User: The target is a metallophosphoesterase from Eubacteriales. Where does this 67-residue minibinder sit on it?

Target: MSVYLISDTHFGDEAIIRYEKWPFEDSNDYLDTFIHTWNQTIMPEDEIYHMGDVSSLEKEKTKDILDQLCAHKYLIMGNHDRHLSIMDWHDIGFEKVYDHPILIDGFVLLSHEPLYMTLNMPYVNIFGHVHGNPNYKDVSPCGYCACGERNNWTPQLYDAICSLIKMQRSNLVGV

Starting binder: MSFSPKEKRLYRAFTYFFEQIAERFGADKEKLMRVMEQFIKENGEKGSITEVFEALLQKAREEGLLP

Computed backbone of the complex, before any changes:
């Protein structure tokens, strides 16, 4: 059993494909490719944290997509997830749903938007929201953006990301 | 070299990390990827994905490939 990270999947959002220049013909092309990639990367017994902005589709259509995605799913709600309640998100496939940032493993902050932290704090931050915006490359040396634009729409292994952040942090502090 | 389905899964899971090491720290990308691919082939069946990743990190560290 392993833990994975993803964010800002925006199921059904035709506008984001054009605005962010995603390499897909339309929403159906995106969904088919994404579902295939997800199920080829993650095992049914694995866990995944979604840092929000799941779908612009109605509840039942979103459930139909989530039912095709394997693994245990946990949601940190984003700004575009509030059209459904916490109970709604749980009912359609997220085993745990949070409308606020959470702390896991004692030092990893999961949030929809990036959190600003100083290098002398013991935390790392995994976030979404900013997509491929190059202005956010330097938001924090202790942060990782889980938006698909940055990882070829492939869920990322939590342990690998934590190792990457730790190495980046150590390089900047010189220890 | 041909990867099994499990080996392909490991490749997908580890590729981003090593690409980012090369980009962020200026490490030798070609050598990192070669070590990763060979390690997956030799050790990919020897534990969970996390256990294989941790062993690969140790190997790369011993070869001086990580910052």

Advisor: Its first and third helices cover the target's Leu157 and the helix spanning Asp159 to Asn171, and the first also reaches the target's Gln40, Thr41 and Met43. All structures and outcomes here are computed predictions, judged at the interface, rather than measurements.

User: What happens with binder Arg12 to Phe and Ile49 to Pro?

Advisor: Arg12, in the first helix, grazes target Gln40 and Thr41, while Ile49, in the third, rests on target Leu157. The variant is a poorer predicted binder than the start. Phe12 meets Gln40 and Pro49 keeps Leu157, so these contacts leave the loss unexplained.

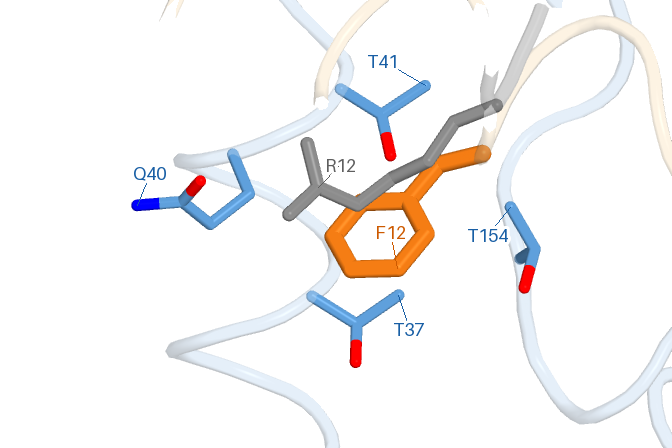
Arg12 to Phe near target Gln40 and Thr41, with the old side chain gray, the new one orange and target residues blue. Each close-up shows one of several predicted models, with close polar atoms joined by dashes; the discussion ignores those that don't recur across predictions.

User: And binder Phe53 to Tyr?

Advisor: Phe53, in the third helix, lies against target Ala160 and Ser163. The replacement makes a far poorer predicted binder, with no reliable placement on the target. There may be little room for the added hydroxyl.

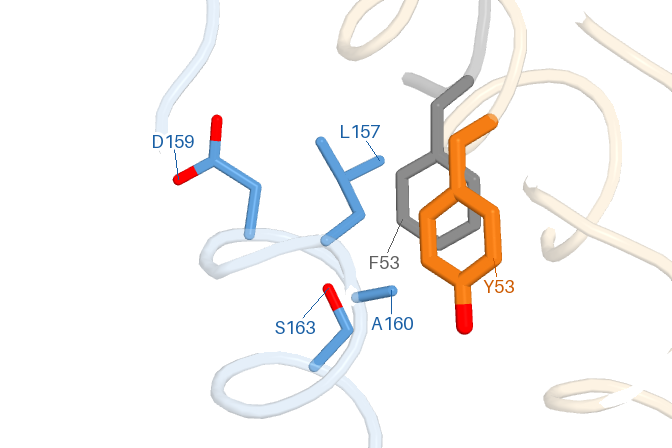
Phe53 to Tyr near target Ala160 and Ser163.

User: What about binder Thr50 to Val?

Advisor: Thr50, also in the third helix, hydrogen-bonds to target Asp159. This variant is a better predicted binder and becomes the best design so far. Valine touches Asp159 without that bond, and binder Arg9 loses its bonds to the target backbone. The contacts don't explain the gain, though valine may suit a partly buried position.

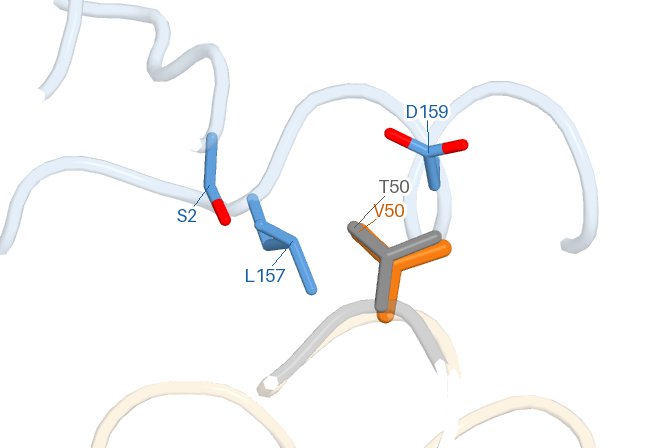
Thr50 to Val beside target Leu157 and Asp159.

User: With Val50 kept, what does binder Arg9 to Lys do?

Advisor: Arg9, in the first helix, leans on target Thr41 and Met43. Lysine gives a poorer predicted binder. It bonds to the backbone of target Asn39, Gln40 and Ile42 but leaves Thr41, so arginine's broad, flat tip may fit better.

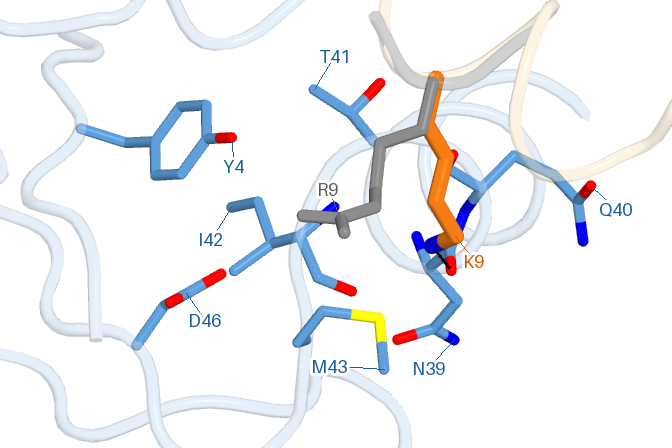
Arg9 to Lys near target Gln40, Thr41 and Met43.

User: How about binder Gln20 to Asn with Arg61 to His?

Advisor: Gln20, in the first helix, touches target Leu164, while Arg61, in the third, has no lasting target contact. The pair gives a far poorer predicted binder. It cannot be placed with confidence, leaving the cause unclear.

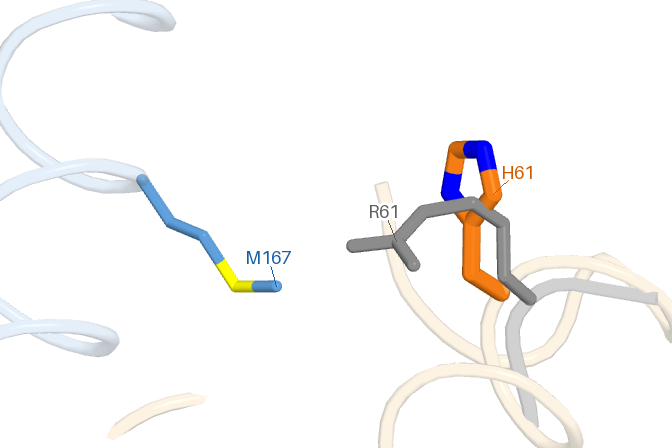
Arg61 to His near target Met167, with the variant overlaid on the earlier design's pose.

User: And binder Arg9 to Leu?

Advisor: Arg9 still rests on target Thr41 and Met43. The result is a far poorer predicted binder. The binder shifts, and Leu9 meets target Thr37 and Gln40 instead, perhaps because it lacks arginine's reach and polar tip.

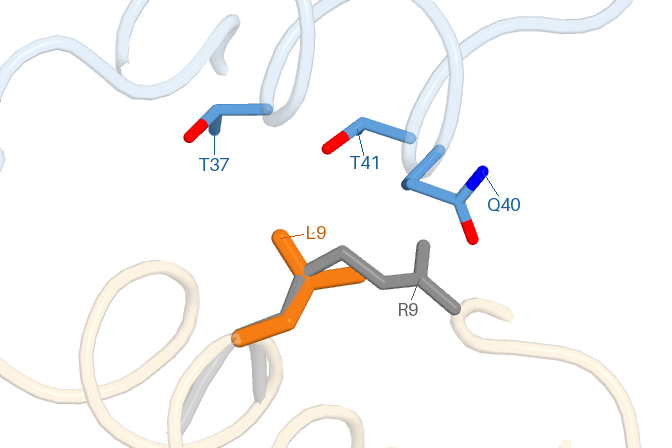
Arg9 to Leu near target Thr37 and Gln40, with the old binder overlaid on the new pose.

User: What comes of binder Phe17 to Val with Phe53 to Val?

Advisor: Both rings touch target Ala160 and Ser163, and Phe17, in the first helix, also reaches Leu164 and Met167. This is a far poorer predicted binder. Val17 gains target Tyr144, Gln156 and Ile161, while Val53 keeps only Ala160. Removing both rings may leave the target helix poorly covered.

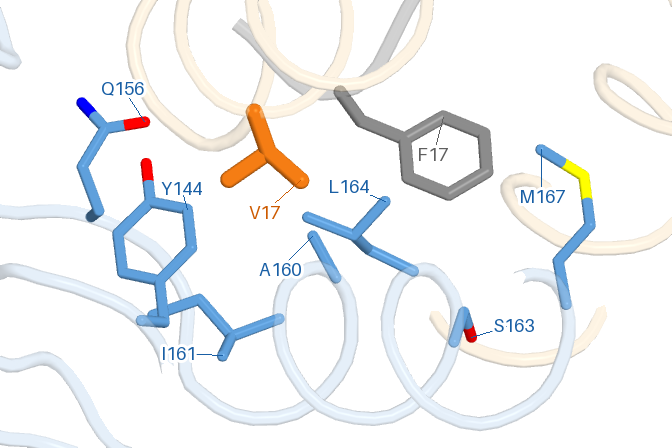
Phe17 to Val among target Tyr144, Ala160, Ile161 and Leu164.

User: What about binder Arg24 to Thr?

Advisor: Arg24, late in the first helix, hydrogen-bonds to target Gln168. The variant is about as good a predicted binder, and Arg24 stays. Threonine only brushes Gln168, suggesting the bond adds little here.

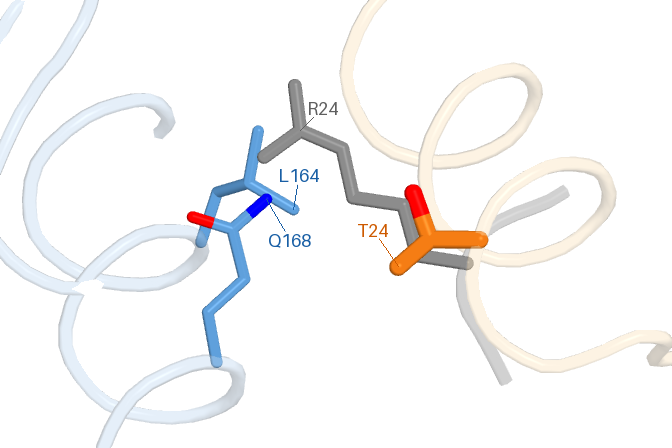
Arg24 to Thr beside target Leu164 and Gln168.

User: And binder Arg12 to Tyr with Phe53 to Tyr?

Advisor: Arg12 bonds to the backbone of target Gln40, and Phe53 covers target Ala160 and Ser163. The replacements yield a far poorer predicted binder. Tyr12 loses the bond and Tyr53 loses Ser163. Since Tyr53 does badly alone, it could account for the drop.

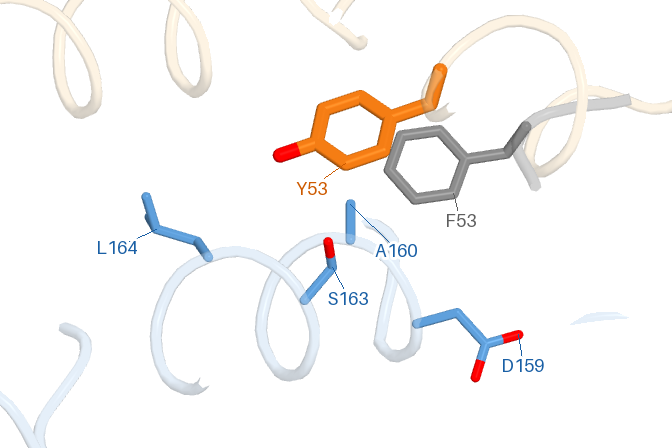
Phe53 to Tyr near target Ala160, Ser163 and Leu164.

User: How does binder Phe17 to Val with Arg24 to Asn fare?

Advisor: Phe17 spans target Ala160, Ser163, Leu164 and Met167, and Arg24 bonds to target Gln168. The variant is a far poorer predicted binder. With no dependable pose, neither replacement can be singled out.

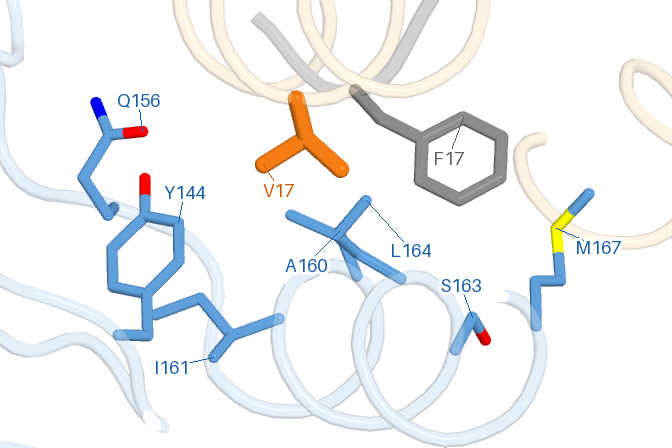
Phe17 to Val near target Ala160, Leu164 and Met167.

User: What about binder Ala13 to Gly with Ile21 to Met?

Advisor: Both are in the first helix, where Ala13 skims target Gln156, Leu157 and Ala160, and Ile21 lies on target Leu164 and Met167. Together the replacements make a far poorer predicted binder. Met21 keeps the same partners, while Gly13 has no consistent contact. Glycine may loosen the helix, though methionine could share the blame.

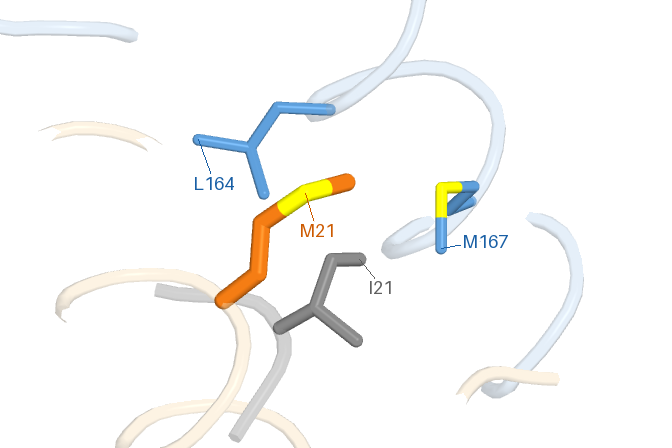
Ile21 to Met beside target Leu164 and Met167.

User: And binder Arg12 to Asn with Phe17 to Val?

Advisor: Arg12 bonds to the target's Gln40 backbone, and Phe17 lies along the target helix from Ala160 to Met167. This pair gives a better predicted binder, and both replacements carry forward. Asn12 hydrogen-bonds to target Gln40 and Thr41, Val17 fits against target Ala160, Ile161 and Leu164, and binder Tyr16 gains a bond to target Asn152. The smaller side chains may together reseat the first helix. Given the other Val17 variants, any benefit from valine seems to depend on its partners.

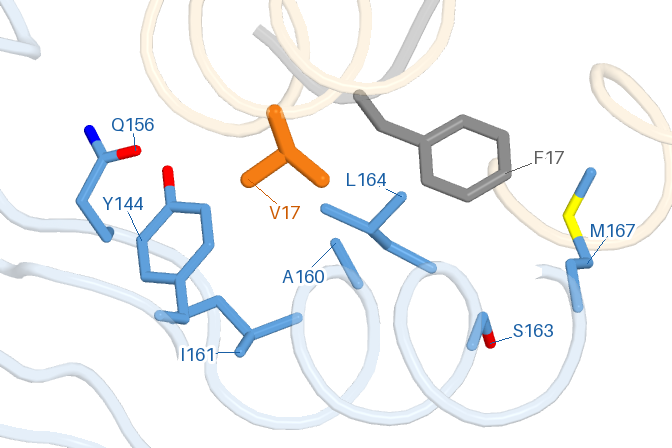
Phe17 to Val near target Ala160, Ile161 and Leu164.

User: How about binder Ala13 to Val with Arg61 to Ile?

Advisor: Ala13 now lightly touches target Tyr4, Thr41 and Leu157, and Arg61 just reaches target Met167. The variant is a poorer predicted binder than the best design so far. Val13 presses on Tyr4 and Leu157, and Ile61 makes no lasting contact. Binder Asn12 loses its hydrogen bonds, so valine's bulk may push its neighbor out of position.

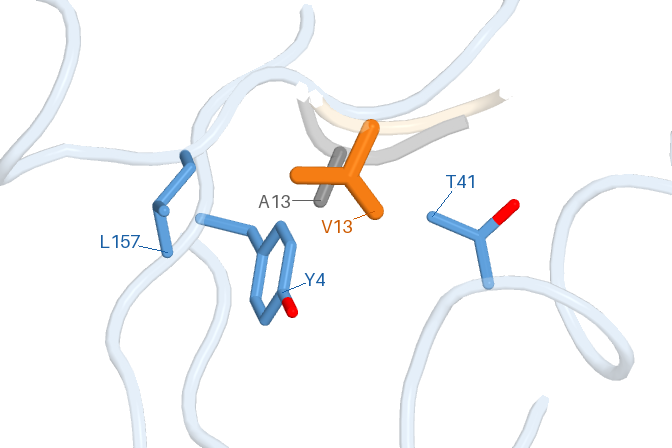
Ala13 to Val near target Tyr4, Thr41 and Leu157.

User: What does binder Tyr16 to Leu do?

Advisor: Tyr16, in the first helix, rests on target Asn151, Asn152 and Thr154 and hydrogen-bonds to Asn152. Leucine makes a far poorer predicted binder. It keeps only Asn151, and binder Asn12 loses its bond to target Gln40. This polar patch probably favors a side chain that can hydrogen-bond.

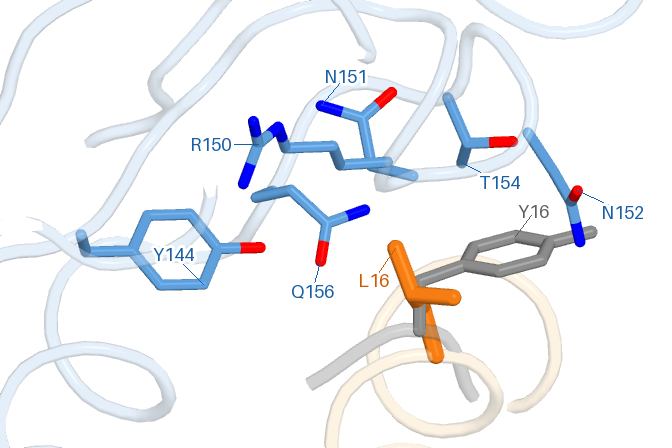
Tyr16 to Leu near target Asn151, Asn152 and Thr154.

User: And binder Ala13 to Ser with Thr15 to Val?

Advisor: Ala13 grazes target Tyr4, Thr41 and Leu157, while Thr15, in the same helix, has no regular target partner. The variant is a better predicted binder and becomes the best design so far. Ser13 hydrogen-bonds to Tyr4 and sits against Leu157, and binder Phe53 picks up target Ser163. Serine's small polar side chain is the likelier cause, since Val15 stays off the interface, but no variant separates the two.

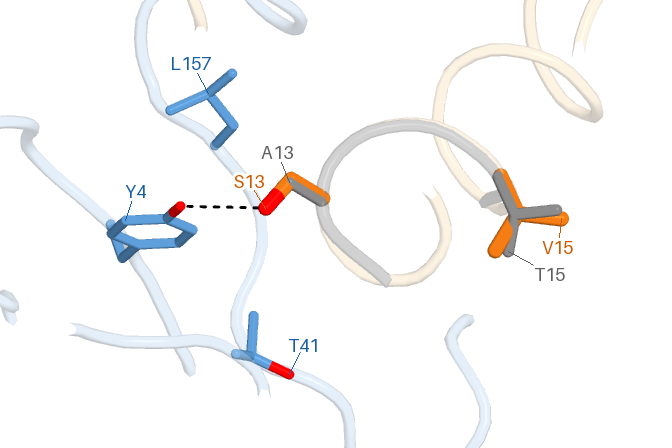
Ala13 to Ser and Thr15 to Val, shown with target Tyr4, Thr41 and Leu157.

User: What happens with binder Tyr16 to Asn and Ile49 to Thr?

Advisor: Tyr16 covers target Asn151, Asn152 and Thr154, bonding to Asn152, and Ile49 touches target Leu157. This is a comparable predicted binder, so the best design so far stands. Asn16 bonds to Asn152 and the Asn151 backbone, and Thr49 keeps Leu157. Hydrogen bonding may matter more than the ring at position 16.

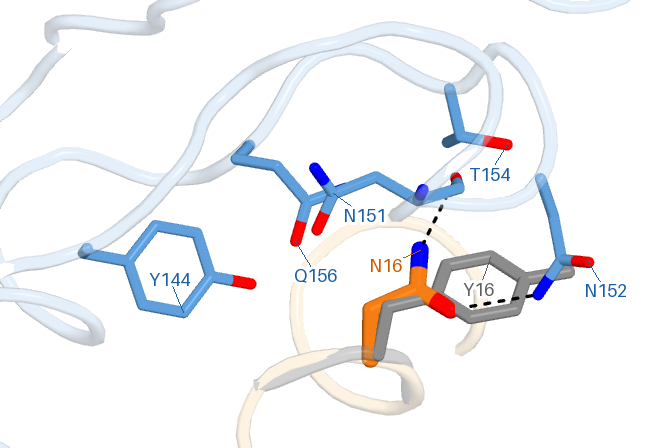
Tyr16 to Asn near target Asn151, Asn152 and Gln156.

User: Which design is best overall?

Advisor: The one carrying Arg12 to Asn, Ala13 to Ser, Thr15 to Val, Phe17 to Val and Thr50 to Val. It is a far better predicted binder than the start, with a confidently modelled interface.

Final binder: MSFSPKEKRLYNSFVYVFEQIAERFGADKEKLMRVMEQFIKENGEKGSIVEVFEALLQKAREEGLLP

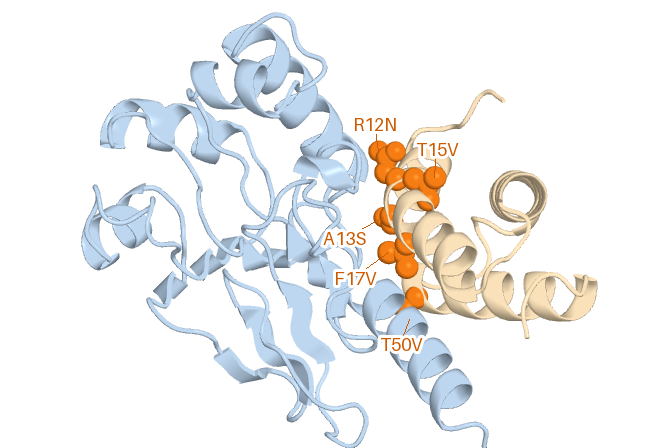
The final complex, with the target pale blue, the binder pale orange and side chains that differ from the start as orange spheres.

User: What does this target want from a binder?

Advisor: The predictions favor a nonpolar center, with binder Phe14, Val17, Ile21, Phe25 and Phe53 covering the target from Leu157 to Asn171. Phenylalanine is preferred at binder position 53 and valine over threonine at 50, while Val17 comes out ahead only alongside Asn12.

Beside that center, they favor polar binder side chains: Arg9 reaching target Thr41, Met43 and Asp46, Asn12 bonding to target Gln40 and Thr41, Ser13 to target Tyr4, and tyrosine or asparagine at 16 to target Asn152. Binder positions 24 and 49 appear to tolerate threonine.

They disfavor tyrosine at 53, lysine or leucine at 9, and leucine at 16. Aromatic rings at 12, glycine or valine at 13, and valine at 53 also look risky, though these appear only in paired replacements.